# Reshaping a minibinder for an anti-anti-sigma factor

The target is an anti-anti-sigma factor from Actinophytocola.

Target sequence: MTSTGPEKSSPVTILIDGASGISVTGILDATTLPELNRAVLEFFDRAAGSEIDVLTLDLSTVSACDGAASAAVRHAQSVCADRAMALRVVPSEAVRQVMAPRR

Starting binder: MSEEEEKKKREEKFKKYMEEIKEEYKEQASDEELELLEERLEAIMDFYMKNPGISDRMVKIAFYTLLTEFLFFN

The predicted pose of the binder on its target:
């Protein structure tokens, strides 16, 4: 089935900037998590041969999330570890609310 | 350049790195969280200063890995 134009809307927008990282806008939950996990792998495909030593996972414009945010960070951490890369995460207030109940 | 000066220069680089991380996250963490983060970052710095074969890249990885675990998994 080919795409039929813009009727397929996603509650998340993921942008890959091969020089700086990945930016996520919108809803990060179990239904959108696979798109983000794929984007992390795609980032490294695009960055092959670059001298980048940090992947920035910019979640600052994530407006709603659940435990999938934690799963996304774990996946990105694993991919970065395989490639000797640092992972930098920039949370939004929504992401922080899910995580920050710990003191 | 002496070994002492190289060690001091390396220490200043790590301290600057640690300060950049703290500044980046100060509006995303409570004062209490920042104090705990600083204590752990200083422990990592101490370890790497005593092990001069460890590269700056490995220190950066260690700092950001700790931060990620601190924010998301503790």
């Amino acid at each position: 089935m080919t795409s039929t134009g813009p009727e397929k809307s996603s509650p998340v927008t993921i942008l890959i900037d091969g020089a700086s990282g990945i930016s996520v806008t919108g809803i990060l939950d179990a239904t959108t998590l696979p798109e983000l996990n794929r984007a992390v792998l795609e980032f490294f495909d695009r960055a092959a041969g670059s001298e980048i030593d940090v992947l920035t996972l910019d979640l600052s414009t994530v407006s709603a999330c659940d435990g999938a945010a934690s799963a996304a960070v774990r996946h990105a951490q694993s991919v970065c570890a395989d490639r000797a890369m640092a992972l930098r995460v920039v949370p939004s207030e929504a992401v922080r609310q899910v995580m920050a109940p710990r003191r | 350049m002496s070994e002492e000066e190289e060690k001091k220069k390396r220490e200043e680089k790590f301290k600057k790195y640690m300060e950049e991380i703290k500044e980046e996250y100060k509006e995303q963490a409570s004062d209490e969280e920042l104090e705990l983060l600083e204590e752990r970052l200083e422990a990592i710095m101490d370890f790497y200063m005593k092990n001069p074969g460890i590269s700056d890249r490995m220190v950066k990885i260690a700092f950001y890995t700790l931060l990620t675990e601190f924010l998301f998994f503790n």

Every structure and change in binding described here is computed, not measured.

## Design 1

E69A, L71A and N74H, at the binder's C-terminal end, together give a predicted loss. The original residues only graze target Gln77, Met99 and Arg102. The variant cannot be placed reliably, so contacts leave the loss unexplained.

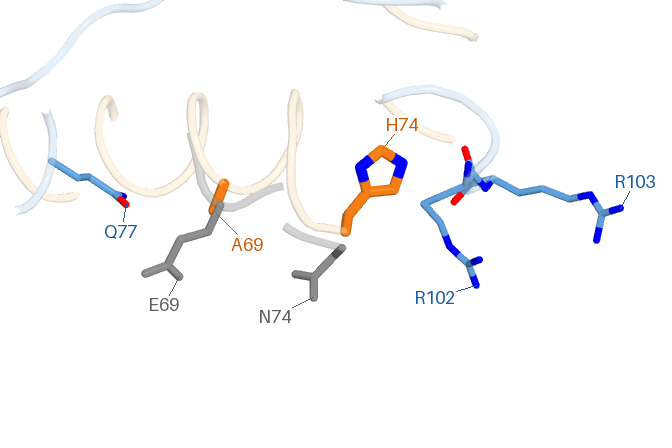
N74H and E69A overlaid on the earlier pose near target Gln77 and Arg102, with old side chains gray, new ones orange and target residues blue. Only one of the repeated predictions is pictured each time, with dashes for its possible hydrogen bonds; some don't hold up in repeat predictions, and the text doesn't count them.

## Design 2

Q28E, in the binder's first helix, leaves predicted binding about level. Glutamine brushes target Pro91 and Arg96, while glutamate rests against Arg96 and forms a salt bridge. The cost of stripping water from the charges may cancel their attraction.

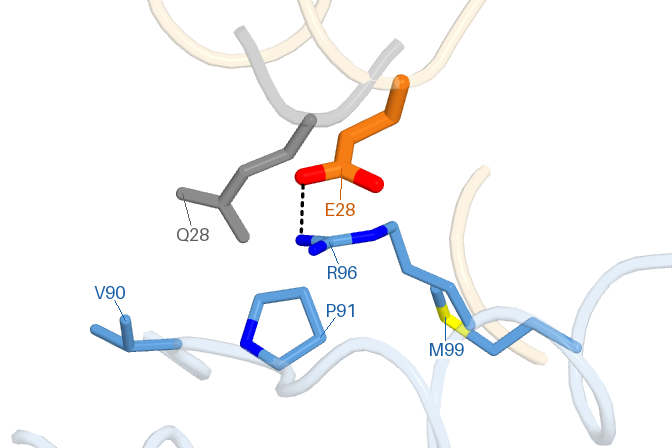
Q28E near target Pro91 and Arg96.

## Design 3

Y25I, R57F and I61M bring a large predicted loss. In the starting binder's third helix, Arg57 lies against target Asp53 and hydrogen-bonds to the Ala84 backbone, while Ile61 covers target Ala84, Met85 and Ala86. Binder Tyr25 has no lasting contact. Disturbing that patch could be responsible, but the variant has no dependable pose to inspect.

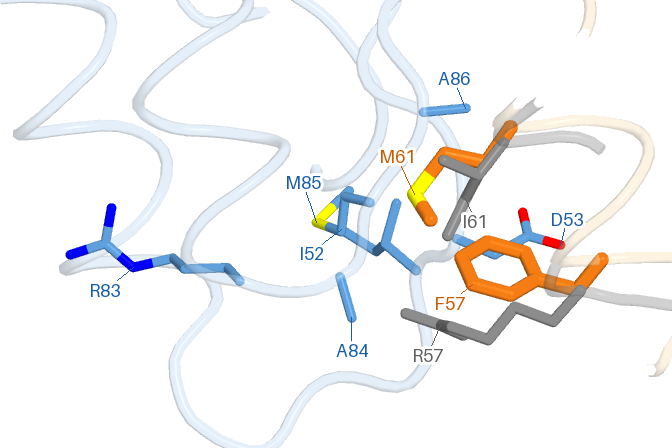
R57F and I61M near target Asp53, Ala84 and Ala86.

## Design 4

F73Y, late in the third helix, is neutral by the score. Phenylalanine sits against target Ser70, Val73 and Arg74, whereas tyrosine only skims Arg102. The contacts do not explain why this costs so little.

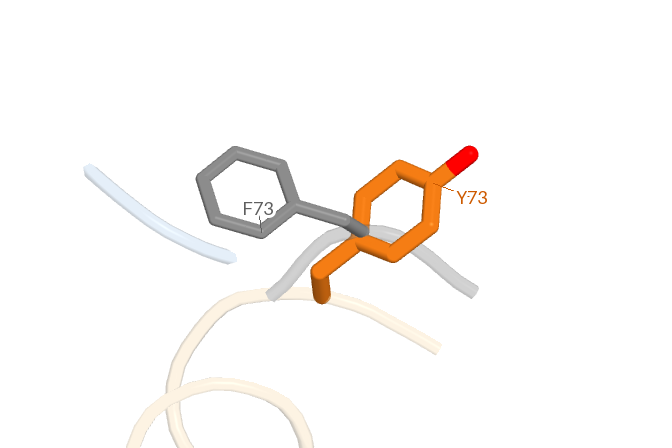
F73Y, with the old binder overlaid on the new pose.

## Design 5

Q28Y is superior by the score and becomes the best design so far. Where glutamine made glancing contact, tyrosine settles against target Pro91 and Arg96, with a backbone hydrogen bond to the latter. Aromatic rings pair well with proline and arginine, which may be why tyrosine helps where glutamate did not.

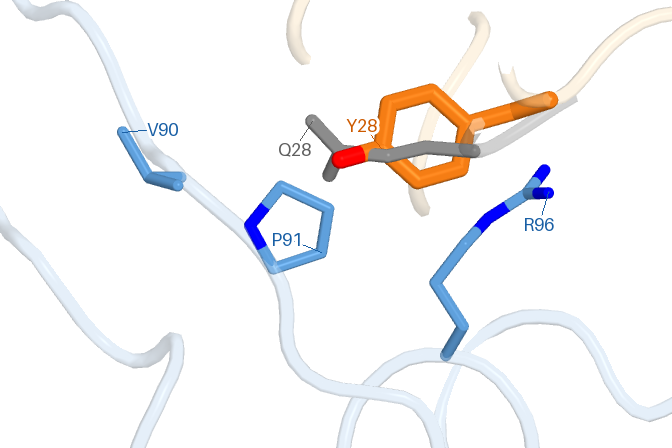
Q28Y near target Val90, Pro91 and Arg96.

## Design 6

With E33L, F63A and T65E, the design is inferior by the score. Binder Leu33, in a loop, just reaches target Pro101, and Glu65 adds a faint touch of target Ala81 to threonine's touch of Gln77. Binder Tyr28 loses its hydrogen bond. Binder Phe63 makes no steady target contact, so its removal might act through the fold.

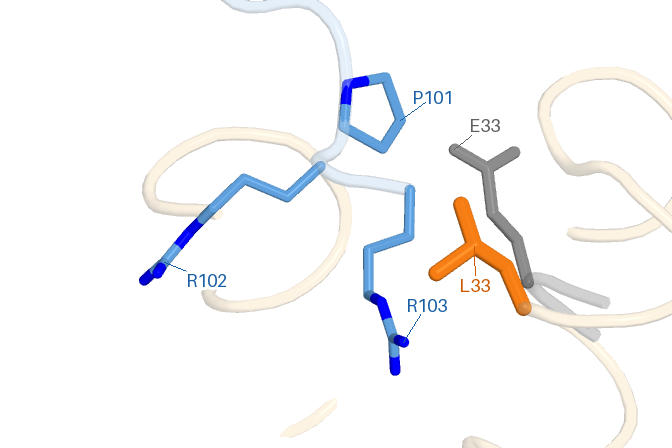
E33L near target Pro101, Arg102 and Arg103.

## Design 7

Y17W, E27R and E32S yield a predicted gain, and all are carried forward. These positions, in the first helix and following loop, hold no steady target contact before or after. Contacts therefore cannot explain the gain, and no single replacement can be credited.

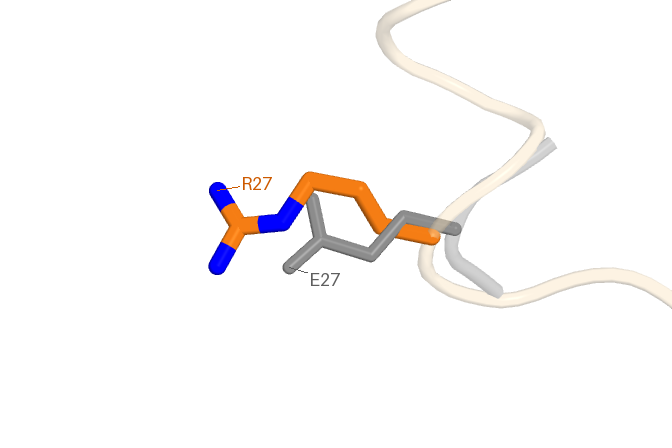
E27R on the binder.

## Design 8

K13L, Y48F and I61A make little predicted difference. The first two, in the first and second helices, stay off the target. Alanine keeps isoleucine's contact with target Ala86 but gives up Ala84 and Met85, while binder Met58 now meets Ala84.

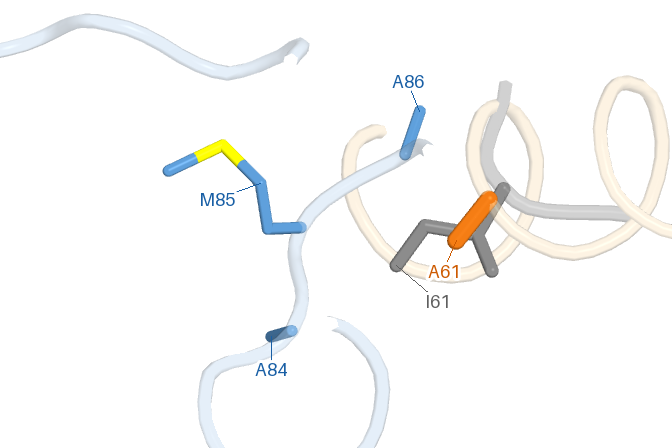
I61A near target Ala84, Met85 and Ala86.

## Design 9

A predicted loss follows Y28F, E33Y and E69K. Binder Phe28 lies on target Val90 and Pro91 but lacks tyrosine's packing and hydrogen bond with Arg96. Binder Tyr33 gains target Arg103, and position 69 stays out of contact. The missing hydroxyl is a plausible cause, though it is not isolated.

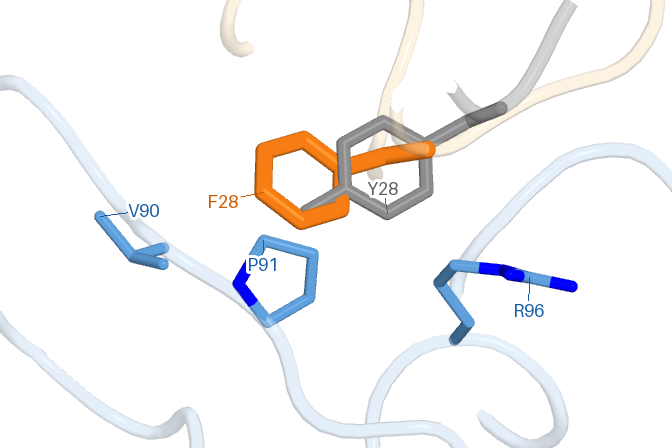
Y28F near target Val90, Pro91 and Arg96.

## Design 10

E33A, F73Y and N74I roughly tie with the best design so far. Position 33 remains off the target. Position 73 surrenders target Arg74 and Met99 and, like binder Ile74, only brushes target Pro101. Binder Phe72 loses target Pro91 and Val95, perhaps offset by a new hydrogen bond from binder Thr68 to the target's Leu87 backbone.

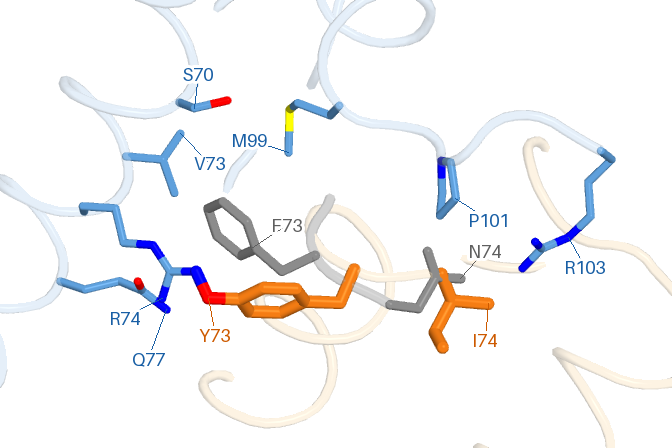
F73Y and N74I near target Arg74, Met99 and Pro101.

## Design 11

E24S, in the first helix, is far inferior by the score. Glutamate lies along Arg88, on a target strand, and forms a salt bridge with it. Serine still hydrogen-bonds to Arg88, which suggests that a short, neutral partner cannot supply what glutamate's charge and reach do.

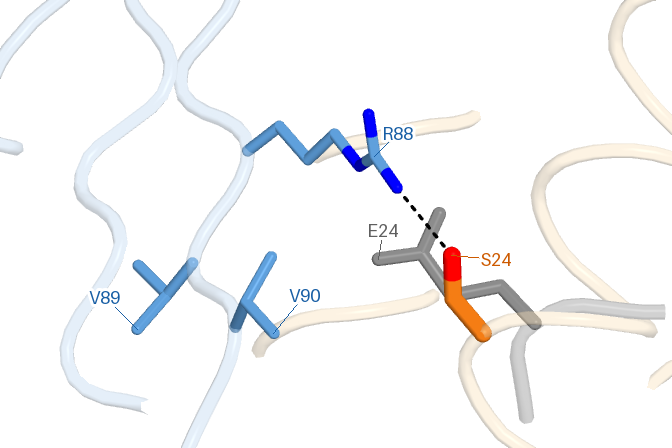
E24S near target Arg88.

## Design 12

I61A alone leaves the prediction essentially unchanged. As in design 8, contact with target Ala84 and Met85 disappears while Ala86 remains. Isoleucine's extra bulk therefore appears dispensable, despite its place in the interface.

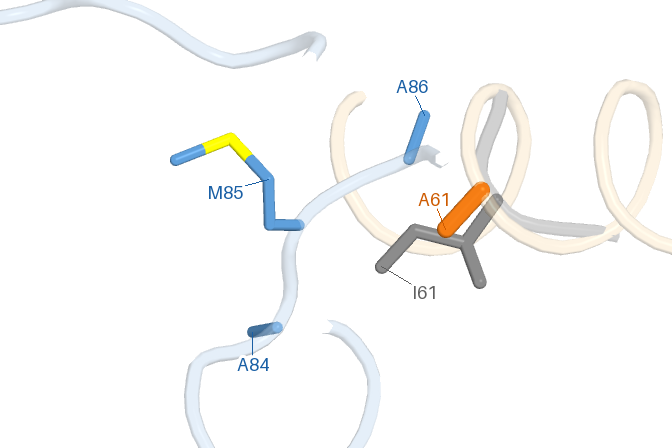
I61A beside target Ala84, Met85 and Ala86.

## Design 13

E24Y produces a large predicted loss. Tyrosine trades the salt bridge and packing with target Arg88 for a hydrogen bond to the Val89 backbone. Small and large neutral residues both fare badly, pointing to charge as the missing property.

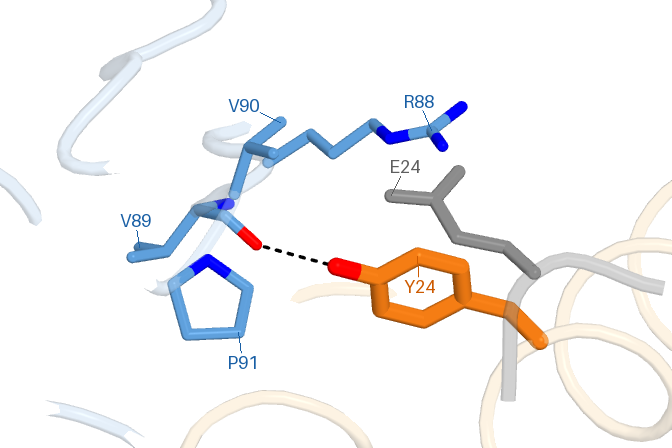
E24Y near target Arg88 and Val89.

## Design 14

R57M, K60R and E69D, all in the third helix, are together inferior by the score. Methionine stays against target Asp53, but its side chain cannot donate arginine's hydrogen bond to Ala84. Binder Arg60 preserves lysine's salt bridge with target Asp53 and contact with Val54, while binder Asp69 grazes target Gln77. The lost hydrogen bond is the likeliest suspect.

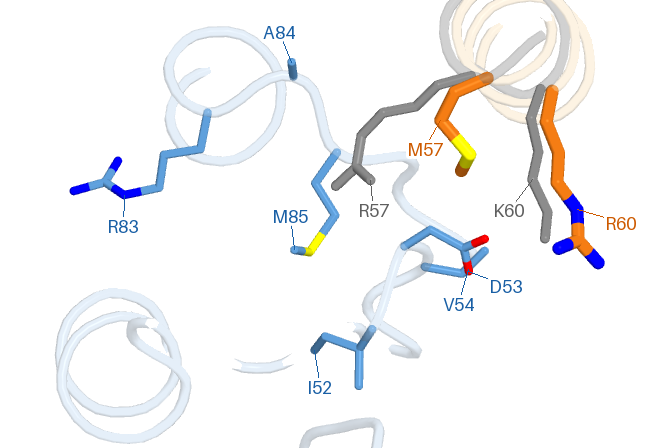
K60R and R57M near target Asp53, Val54 and Ala84.

## Design 15

For Y28I, T68V and F72W, the predicted loss is large. Binder Val68 sits more firmly than threonine on target Gln77 and Leu87, and binder Trp72 leaves target Pro91 while adding Ala69, Ser70 and Val73. However, isoleucine forfeits tyrosine's packing and hydrogen bond, and binder Glu24 no longer lies along target Arg88. Those first-helix losses may outweigh the added contact.

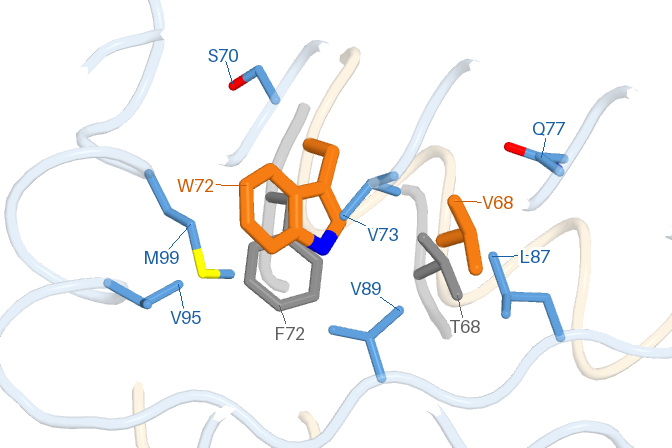
F72W and T68V near target Val73, Gln77, Leu87 and Val89.

## Design 16

K60W, I61F and L71W make a design far inferior by the score, with no trustworthy pose. Binder Lys60 had paired with target Asp53, binder Ile61 had covered target Ala84 through Ala86, and binder Leu71 had made only light contact. Lost charge pairing or crowding along the third helix could be responsible.

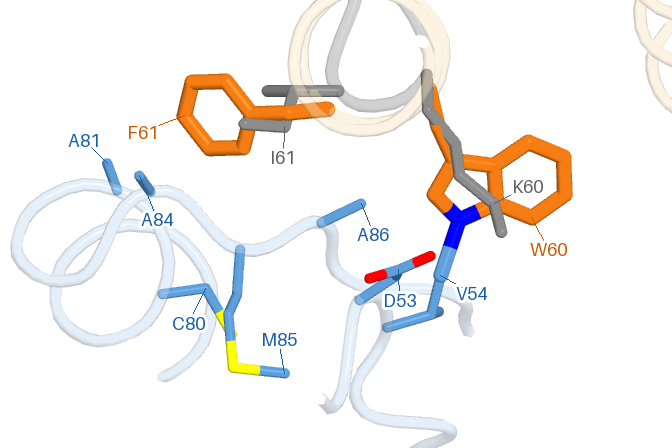
I61F and K60W near target Asp53, Val54 and Ala86.

## Design 17

A29S, S30D and T68I give a predicted gain and are kept. In the binder's loop, Ser29 now skims target Arg96, and Asp30 stays clear. In the third helix, isoleucine nestles against target Gln77, Leu87 and Val89, which threonine only brushed. A larger nonpolar side chain plausibly suits this mostly hydrophobic patch, though its effect is not isolated. The gain comes despite binder Tyr28 and Phe72 losing their packing against target Arg96 and Val95, respectively.

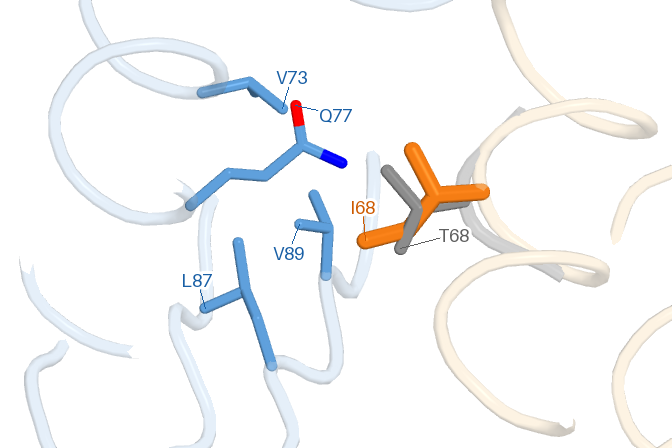
T68I near target Gln77, Leu87 and Val89.

## Design 18

E24R, S29T and L71V lead to a large predicted loss. Binder Ser29 and Leu71 had only marginal contacts, whereas Glu24 paired with target Arg88. No reliable pose emerges, but turning attraction into repulsion would fit the other losses at position 24.

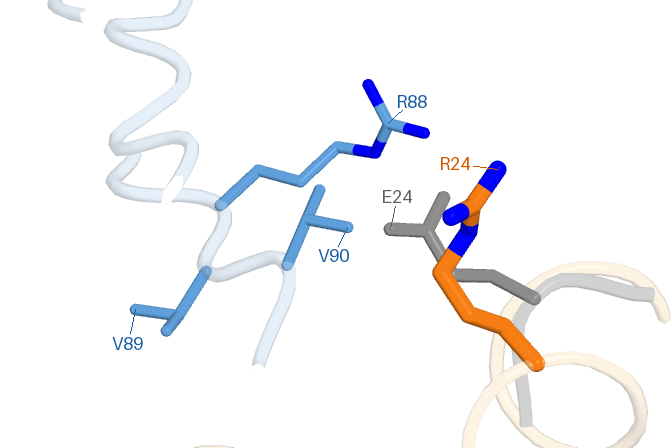
E24R near target Arg88.

## Design 19

R57Y is inferior by the score. Tyrosine keeps contact with target Asp53 but loses arginine's packing and backbone hydrogen bond at Ala84. As designs 3 and 14 also suggest, this target loop seems to prefer a long, positively charged hydrogen-bond donor.

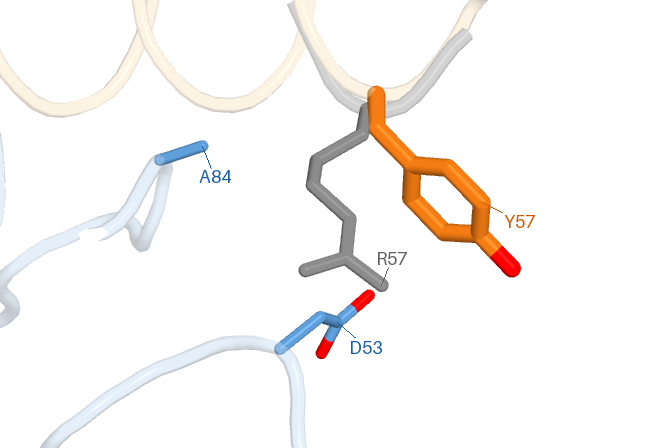
R57Y near target Asp53 and Ala84.

## The final design and what the target wants

Design 17 is the overall best, far superior to the start by the score and with a confidently predicted interface. It carries Y17W, E27R, Q28Y, A29S, S30D, E32S and T68I.

Final binder: MSEEEEKKKREEKFKKWMEEIKEEYKRYSDDSELELLEERLEAIMDFYMKNPGISDRMVKIAFYTLLIEFLFFN

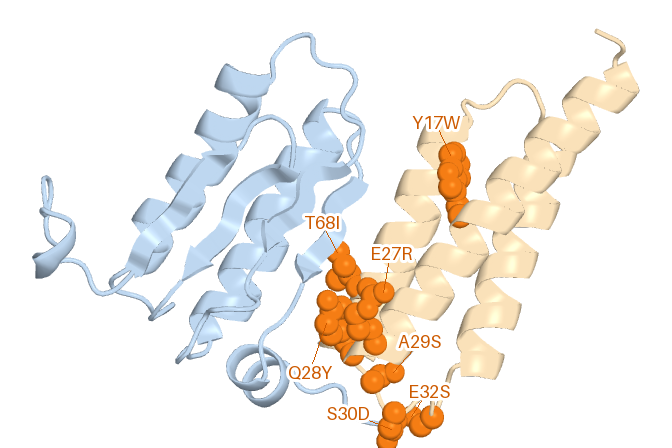
The final complex, with the target pale blue, the binder pale orange and side chains that differ from the start as orange spheres.

The predictions most clearly favor glutamate at binder position 24, paired with target Arg88. They also favor tyrosine at 28, against target Pro91 and hydrogen-bonded to Arg96, and arginine at 57, reaching the target's Ala84 backbone. Combined replacements give weaker support for a positive charge at 60, facing target Asp53, and isoleucine at 68, against target Leu87 and Val89.

Binder aromatics fill out the modelled interface: Tyr64 on target Ala86 and Arg88, Phe72 on target Val89, Pro91 and Met99, and Phe73 on target Val73, Arg74 and Met99. The first two are never replaced alone, so their requirements remain open. Position 73 tolerates tyrosine, and 61 tolerates alanine.

The predictions argue against neutral or positive residues at 24, against giving up arginine at 57 or tyrosine at 28, and against loading 60, 61 and 71 with bulky aromatics together.